The target was a fungal BolA-like protein: MLARLRPRSLRFYSTPSPPSGLSNNERALYQKLAKRFSPTALNVQDVSGGCGDFYAIVIASDEFKGLSKIKQHKLVNSALAEEIKSMHGLQLQTMLPGGK

The starting antibody Fv, numbered sequentially along each chain: VH: QVQLVESGGGVVRPGRSLRLSCAASGFIFSIFSMNWVRQAPGKGLEWVAYISYDGSSKYYRDSVKGRFTISRDDSKNTLYLQMNSLRTEDTAVYYCARSVEALGDDGHRNTTIDVWGLGTTVTVSS VL: DIVMTQSPLSLSVTPGEPASISCRSSQSLVNSNGVNLLDWYLQKPGHSPQLLIYLASKLLSGVPDRFSGSGSGTEYTLKISRVEAEDVGVYYCMQNLQYPYTFGQGTKLEIK

Modelled complex:
């Protein structure tokens, strides 16, 4: 545990490994996004109590540089085109590395 | 585990102020829009206020406009309701509630309220 | 404001029997994309509300399949095919087409 520094945003220098405790569906989404975007931050969460209805995704990647938020979201939607067909809802936030 | 816990309720006289807080845990608070919904004793549910995930949009029911202010502090995972000029008709249990973007069969996103807190009681009486 | 009217306001049901709750809105709840913006909540005695059905007919995954929702436009129905003791409480419909969001008056379901 790195307890020396508690900034409002944490820096990540490489694609993060999947957190332990992800469901099979969360892990599959996580791995697909990690491969496609090489993100500096990635969080994938089933927000429907584990049943796969609603997901929340936060993703930071250099792939979003120079794109509007709408275009950033379109890139993620395209990468998850098959998975989105079976979701009941998706809360998505895209950002540049470093939280902006 | 997704959880919303309200606090700050109490008994106050008309014209006074209270600030309600809602502590969120188990999810990435900063990307969810949030609501306050209230329920007067023995009555039904009444939506009070909404704040967008980034705080850029706020909406209120007419009876509380100008008196209540919804706000959020994402660094503390906390939603607030500042209630000024309280009236007896504001007496209720106040619930913090999360919005999600539900996908319709056509793939369009539509807001719904999915998770509710435990509630905190506000009593306004002389 | 969109007025939501539920009927009946109270319902007493023998366990194992079906139940049906109506919700009528003062205007159509269909958005520009053809989606019905009507949700159903259950408030069990002593508890906060919980979402059961969203977009008129979609069940949240943890909700038993004896629950169903139907309807369009201004008329919506929640059905329970076989009422169980855990189903008691007050049922609310809510529209989220436009602000302010509004609820029906509630339907209290009791076991005979």
């Amino acid at each position: 545990m790195l307890a020396r520094l508690r900034p409002r945003s944490l820096r990540f220098y490489s694609t993060p490994s999947p957190p332990s405790g992800l469901s099979n569906n969360e892990r599959a989404l996580y791995q697909k996004l990690a491969k496609r975007f090489s993100p500096t931050a990635l969080n994938v969460q089933d927000v429907s109590g584990g049943c796969g209805d609603f997901y929340a995704i936060v993703i930071a990647s250099d792939e979003f540089k120079g794109l509007s938020k709408i275009k950033q979201h379109k890139l993620v939607n395209s990468a998850l085109a098959e998975e989105i067909k079976s979701m009941h809802g998706l809360q998505l936030q895209t950002m540049l590395p470093g939280g902006k | 585990q997704v959880q919303l816990v309200e606090s700050g309720g109490g008994v106050v006289r008309p014209g006074r102020s209270l600030r309600l807080s809602c502590a969120a845990s188990g999810f990435i608070f900063s990307i969810f829009s949030m609501n306050w919904v209230r329920q007067a004793p023995g009555k039904g549910l009444e939506w009070v206020a909404y704040i967008s995930y980034d705080g850029s949009s706020k909406y209120y029911r007419d009876s509380v406009k100008g008196r209540f202010t919804i706000s959020r502090d994402d660094s503390k995972n906390t939603l607030y309701l500042q209630m000024n000029s309280l009236r007896t008709e504001d007496t209720a249990v106040y619930y913090c509630a999360r919005s999600v973007e539900a996908l319709g069969d056509d793939g369009h996103r539509n807001t719904t309220i999915d998770v509710w807190g435990l509630g905190t009681t506000v009593t306004v009486s002389s | 404001d969109i007025v939501m009217t539920q009927s009946p306001l109270s319902l007493s049901v023998t366990p194992g029997e079906p139940a049906s709750i109506s919700c009528r809105s003062s205007q159509s709840l269909v958005n520009s994309n053809g989606v019905n913006l009507l949700d159903w909540y259950l408030q069990k005695p002593g508890h906060s509300p919980q979402l059961l059905i969203y977009l008129a007919s979609k069940l949240l995954s943890g909700v038993p399949d004896r629950f169903s929702g139907s309807g369009s436009g201004t008329e919506y129905t929640l059905k329970i095919s076989r009422v169980e003791a855990e189903d008691v409480g007050v049922y609310y419909c809510m529209q989220n087409l436009q602000y302010p969001y509004t609820f029906g008056q509630g339907t209290k379901l009791e076991i005979k």

Nothing was measured in a lab, so every structure and effect here is a computed prediction.

## Variant 1: heavy-chain L103Y

L103, in CDR-H3, lay against target H88 and G89 and made a backbone-to-backbone hydrogen bond with H88. With L103Y on the binder, predicted affinity increased greatly over the start, and the mutation was carried forward.

The tyrosine kept those contacts and also reached target I84, M87 and L90. Elsewhere, heavy-chain R109 gained a hydrogen bond to target H73. The larger ring probably covered a hydrophobic patch that leucine could not span.

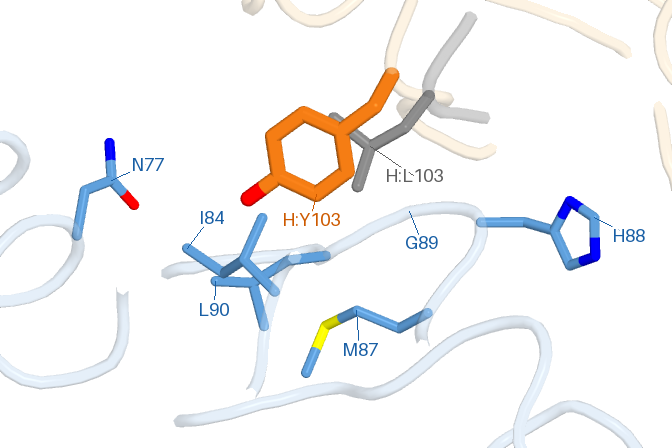
Heavy-chain L103Y beside target I84, M87, H88 and L90, with the old side chain gray, the new one orange and target residues blue. Each close-up shows one of several predicted models, with close polar atoms joined by dashes; the text counts only contacts that most of the models share.

## Variant 2: heavy-chain R98S + light-chain Y54M

R98, in CDR-H3, touched target V47 and hydrogen-bonded to its backbone, while framework Y54 rested on target H88 and hydrogen-bonded to it. Taken as a pair, the mutations appeared to disfavor predicted binding and were dropped.

Serine made no steady contact, and heavy-chain F27 and I28 lost their hold on target V47 and Q45, respectively. Methionine touched target F54 and H88 without the hydrogen bond. Losing arginine may have loosened neighboring CDR-H1, but either mutation could have been responsible.

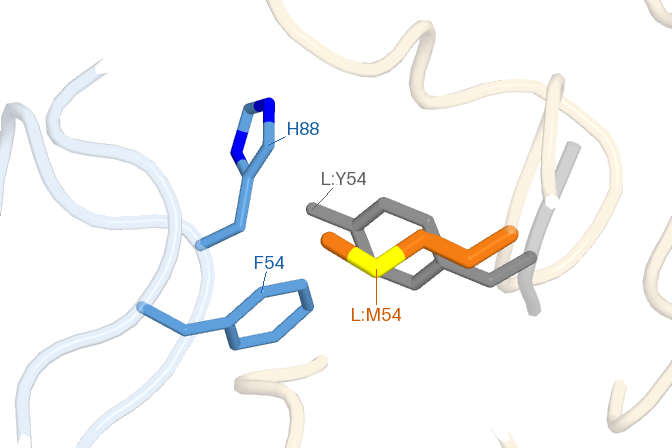
Light-chain Y54M with target F54 and H88.

## Variant 3: heavy-chain Y103E

Y103 covered target I84 and the stretch from M87 to L90. Computed binding strength for Y103E seemed lower than for the best design so far, so tyrosine stayed.

Glutamate preserved the backbone bond to target H88 but packed only against I84. As with leucine, coverage was incomplete, and a charged group probably suited this greasy patch poorly.

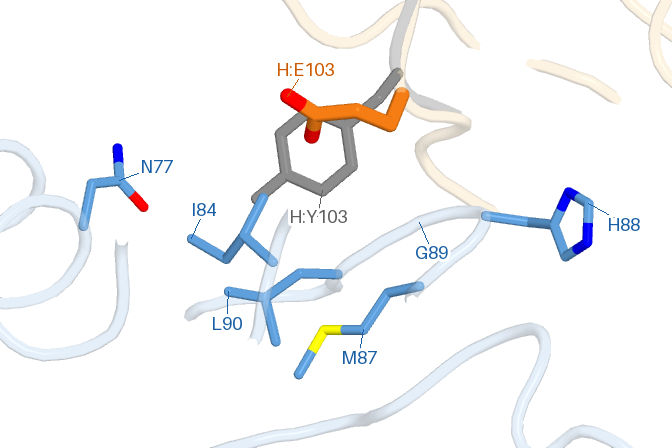
Heavy-chain Y103E with target N77, I84 and M87 through L90.

## Variant 4: heavy-chain R98F + light-chain S61Y

R98 held target V47, and S61, in CDR-L2, hydrogen-bonded to target D53 through both backbone and side chain. This variant's predicted affinity sank far below the best design so far, and neither mutation was kept.

The complex could not be placed reliably, leaving no new contacts to interpret. Both mutations replaced a hydrogen-bonding side chain with a bulky ring, which may have disrupted either polar anchor.

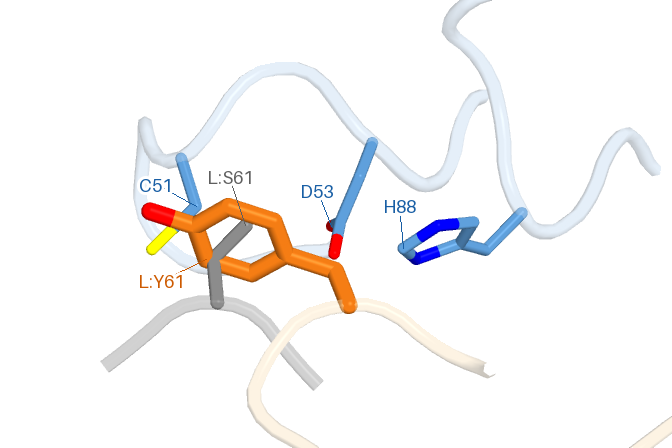
Light-chain S61Y with target C51, D53 and H88.

## Variant 5: heavy-chain S99N + light-chain Y54N

S99, in CDR-H3, only grazed target Q91, while Y54 packed against and hydrogen-bonded to target H88. With both mutations on the binder, predicted affinity increased greatly, making this the best design so far.

Locally, little changed: heavy-chain N99 still grazed Q91, and light-chain N54 kept both kinds of contact with H88. Farther away, heavy-chain Y103 and R109 gained hydrogen bonds to target N77, and R109 settled against target L90, although some CDR-H1 contacts disappeared. CDR-H3 may have seated better, but neither mutation could be credited alone.

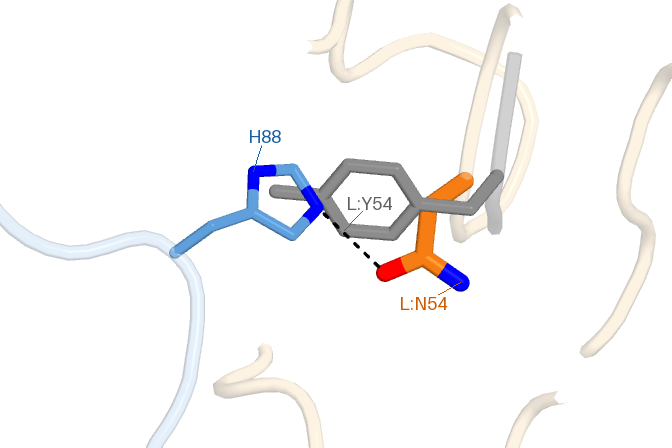
Light-chain Y54N with target H88.

## Variant 6: heavy-chain I31Y

I31, in CDR-H1, sat on target strand residues V58, Q91 and Q93, with its backbone hydrogen-bonded to Q91. Taken on its own, I31Y appeared to strongly disfavor modelled binding and was discarded.

No dependable binding geometry emerged. A plausible reading is that the space against the sheet fitted a compact, branched side chain and could not take a tyrosine.

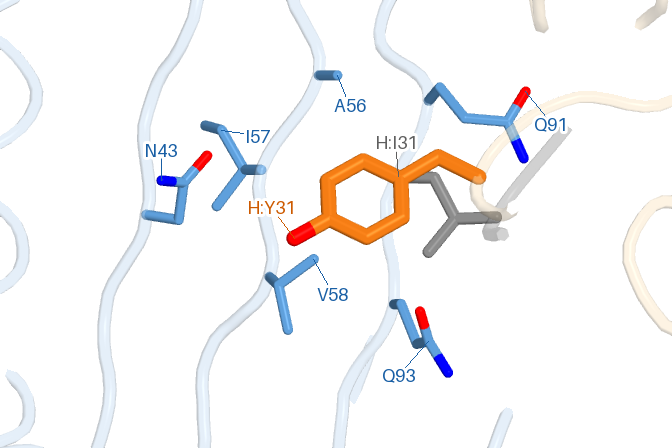
Heavy-chain I31Y with target A56, V58, Q91 and Q93.

## Variant 7: light-chain Y99L

Y99, in CDR-L3, had no consistent contact with the target. Predicted binding strength for Y99L seemed about level with the best design so far, which stayed unchanged.

Leucine did not engage the target either. Heavy-chain I28 gained a backbone hydrogen bond to target Q45, while light-chain N54 lost its bond to target H88. The position probably tolerated the swap because it lay outside the interface.

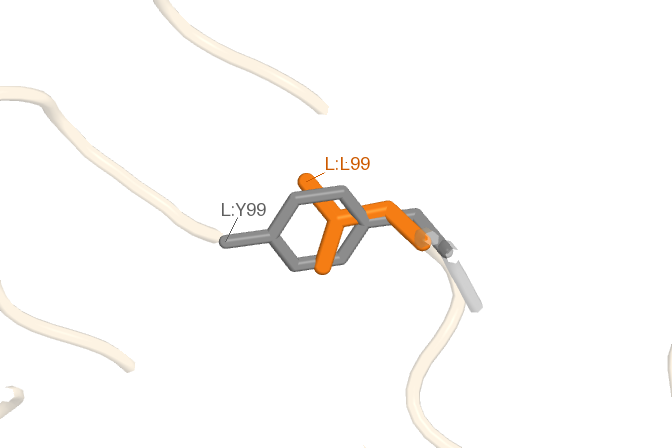
Light-chain Y99L, with no target residue close enough to draw.

## Variant 8: heavy-chain E101Y

E101, in CDR-H3, used its backbone to hydrogen-bond with target Q91 and the backbone of L90. The E101Y variant's expected affinity fell far below the best design so far, so glutamate was retained.

Tyrosine kept those bonds and added packing against Q91. However, heavy-chain Y103 lost target M87, and heavy-chain R109 lost its bond to target N77 and its packing on L90. The local gain apparently came at the expense of the surrounding loop.

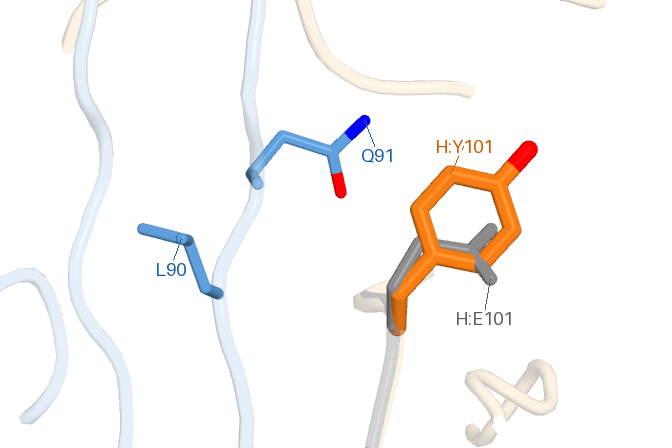
Heavy-chain E101Y with target L90 and Q91.

## Variant 9: heavy-chain I31M + R98Y

I31 rested on target V58, Q91 and Q93, and R98 held target V47. With this pair on the binder, computed affinity decreased sharply relative to the best design so far, and both were dropped.

The prediction gave no trustworthy arrangement of the complex. Methionine lacks isoleucine's branching, and tyrosine lacks arginine's flexible reach to a backbone carbonyl, so either change might have mattered.

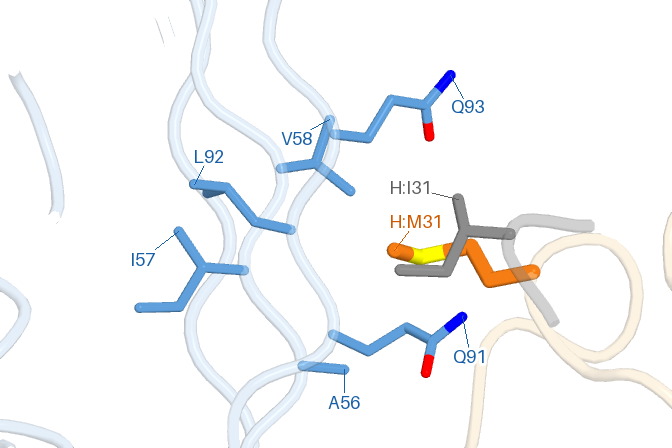
Heavy-chain I31M with target A56, V58, Q91 and Q93.

## Variant 10: heavy-chain E101T

E101's bonds to target L90 and Q91 ran through its main chain. By itself, E101T appeared to strongly disfavor predicted binding and was not kept.

Threonine preserved them and added a side-chain hydrogen bond to Q91. Yet heavy-chain Y103 again lost target M87, and heavy-chain R109 let go of target L90. Since both a large and a small replacement disturbed these neighbors, glutamate may have helped organize CDR-H3, perhaps through its charge.

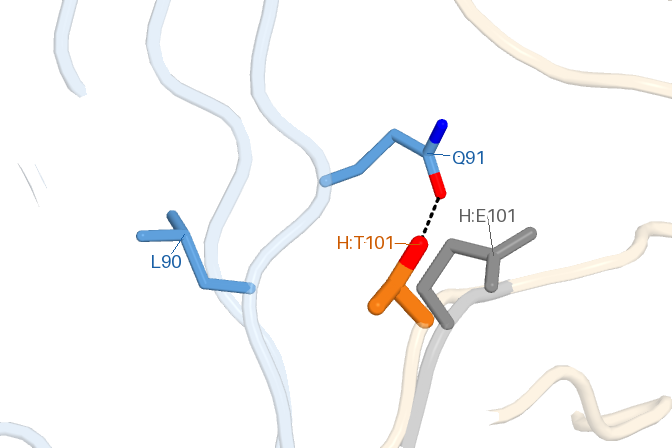
Heavy-chain E101T with target L90 and Q91.

## Variant 11: heavy-chain F27N + I31P

In CDR-H1, F27 leaned on target V47, and I31 on target V58, Q91 and Q93. Modelled binding strength seemed far lower than for the best design so far, and the pair was rejected.

The binder shifted on the target. Asparagine merely brushed target Q45, proline kept only the backbone bond to Q91, and heavy-chain V2, G26 and I28 also lost contacts. Reduced hydrophobic packing and proline's backbone constraint could both have contributed.

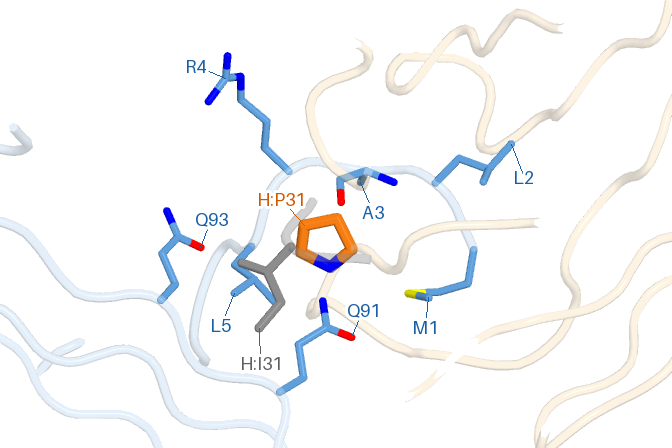
Heavy-chain I31P with target M1 through L5, Q91 and Q93.

## Variant 12: heavy-chain Y103E + light-chain L60Q

Y103 covered the patch around target M87 and hydrogen-bonded to target N77, while L60, in CDR-L2, touched target D53 and H88. The variant's predicted affinity dropped far below the best design so far, so neither mutation advanced.

Its placement was too uncertain to assign contacts. Y103E had already been unfavorable alone in an earlier background, and making light-chain position 60 polar may have added to the cost.

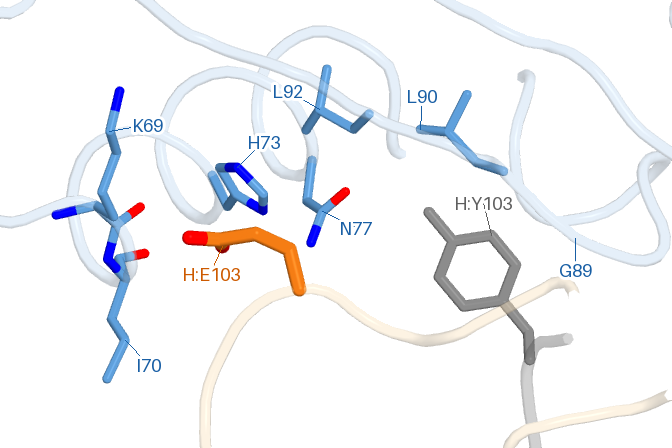
Heavy-chain Y103E, laid onto the earlier design's pose, with target H73, N77, G89 and L90.

## Variant 13: heavy-chain N110Y

N110, in CDR-H3, made no lasting contact with the target. With N110Y on the binder, predicted affinity increased, and this became the best design so far.

Tyrosine made no lasting contact either, so the contacts did not explain the gain. It might have steadied the loop beside heavy-chain R109.

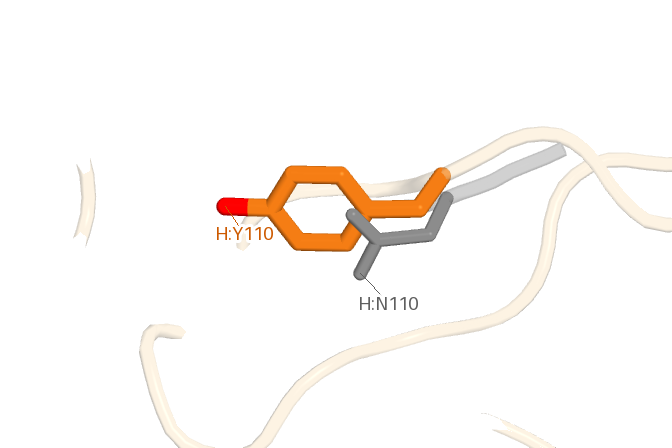
Heavy-chain N110Y, with no target residue near enough to show.

## Variant 14: heavy-chain F27Y + light-chain K58T

F27 lay against target V47, and K58, in CDR-L2, only skimmed target H88. Taken together, the mutations appeared to strongly disfavor computed binding and were left behind.

Tyrosine still touched V47, and threonine still skimmed H88, so the contacts offered no explanation. The added hydroxyl and the lost positive charge were both possible causes.

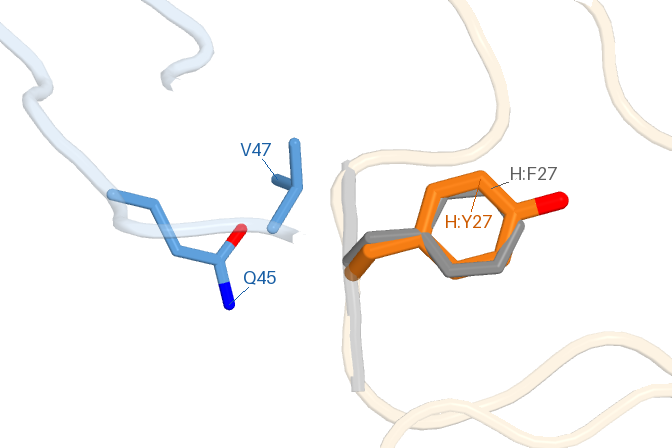
Heavy-chain F27Y with target Q45 and V47.

## Variant 15: heavy-chain G107N + light-chain L60S

G107, in CDR-H3, just reached target N77, while L60 nestled against target D53, F54 and H88. Predicted binding strength seemed far lower than for the best design so far, and the pair was dropped.

Asparagine found no stable partner, and serine hardly reached H88. Heavy-chain D114 also lost target F54, and light-chain N54 lost its bond to target H88. Removing leucine probably left a gap, though replacing glycine could also have strained CDR-H3.

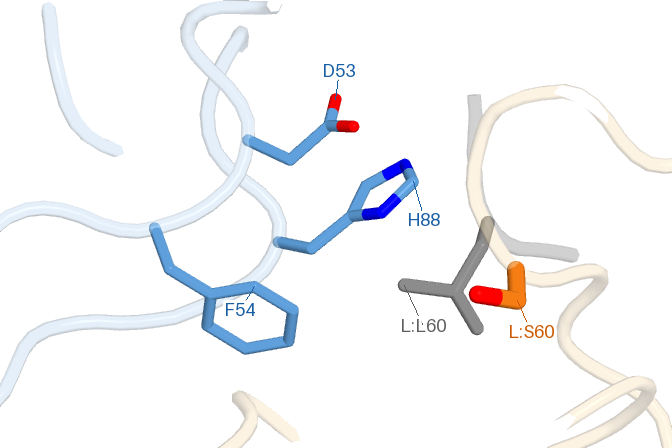
Light-chain L60S with target D53, F54 and H88.

## The best design and what the predictions favor

Variant 13 was the overall best, with predicted binding far better than the start. It carried heavy-chain S99N + L103Y + N110Y and light-chain Y54N.

Its sequence: VH: QVQLVESGGGVVRPGRSLRLSCAASGFIFSIFSMNWVRQAPGKGLEWVAYISYDGSSKYYRDSVKGRFTISRDDSKNTLYLQMNSLRTEDTAVYYCARNVEAYGDDGHRYTTIDVWGLGTTVTVSS VL: DIVMTQSPLSLSVTPGEPASISCRSSQSLVNSNGVNLLDWYLQKPGHSPQLLINLASKLLSGVPDRFSGSGSGTEYTLKISRVEAEDVGVYYCMQNLQYPYTFGQGTKLEIK

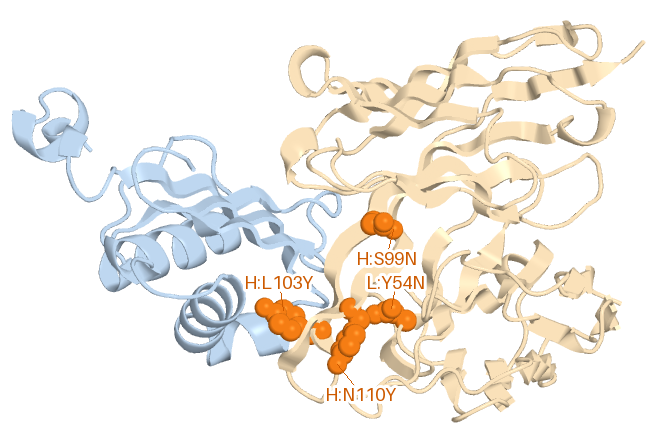
The final complex, with the target pale blue, the binder pale orange and side chains that differ from the start as orange spheres.

In heavy-chain CDR-H3, the predictions favor tyrosine at 103, with its ring across target I84, M87 and L90 and a hydrogen bond to N77. They also favor keeping heavy-chain E101, whose backbone pairs with the target's strand, and R109 in reach of target H73, N77 and L90. Heavy-chain Y110 appears to help indirectly.

Toward target V47 and the sheet, they favor a compact hydrophobic residue at heavy-chain 31, along with heavy-chain F27 and R98. On the light chain, they favor hydrophobic L60 against target F54 and H88, with small polar N54 and S61 bonding to target H88 and D53, respectively. Apart from position 31, these preferences rest on paired mutations, as does that for heavy-chain N99.

The changes to avoid are glutamate at heavy-chain 103, a bulky ring at heavy-chain 31, and replacements of heavy-chain E101 that add a local contact while unsettling the rest of the loop.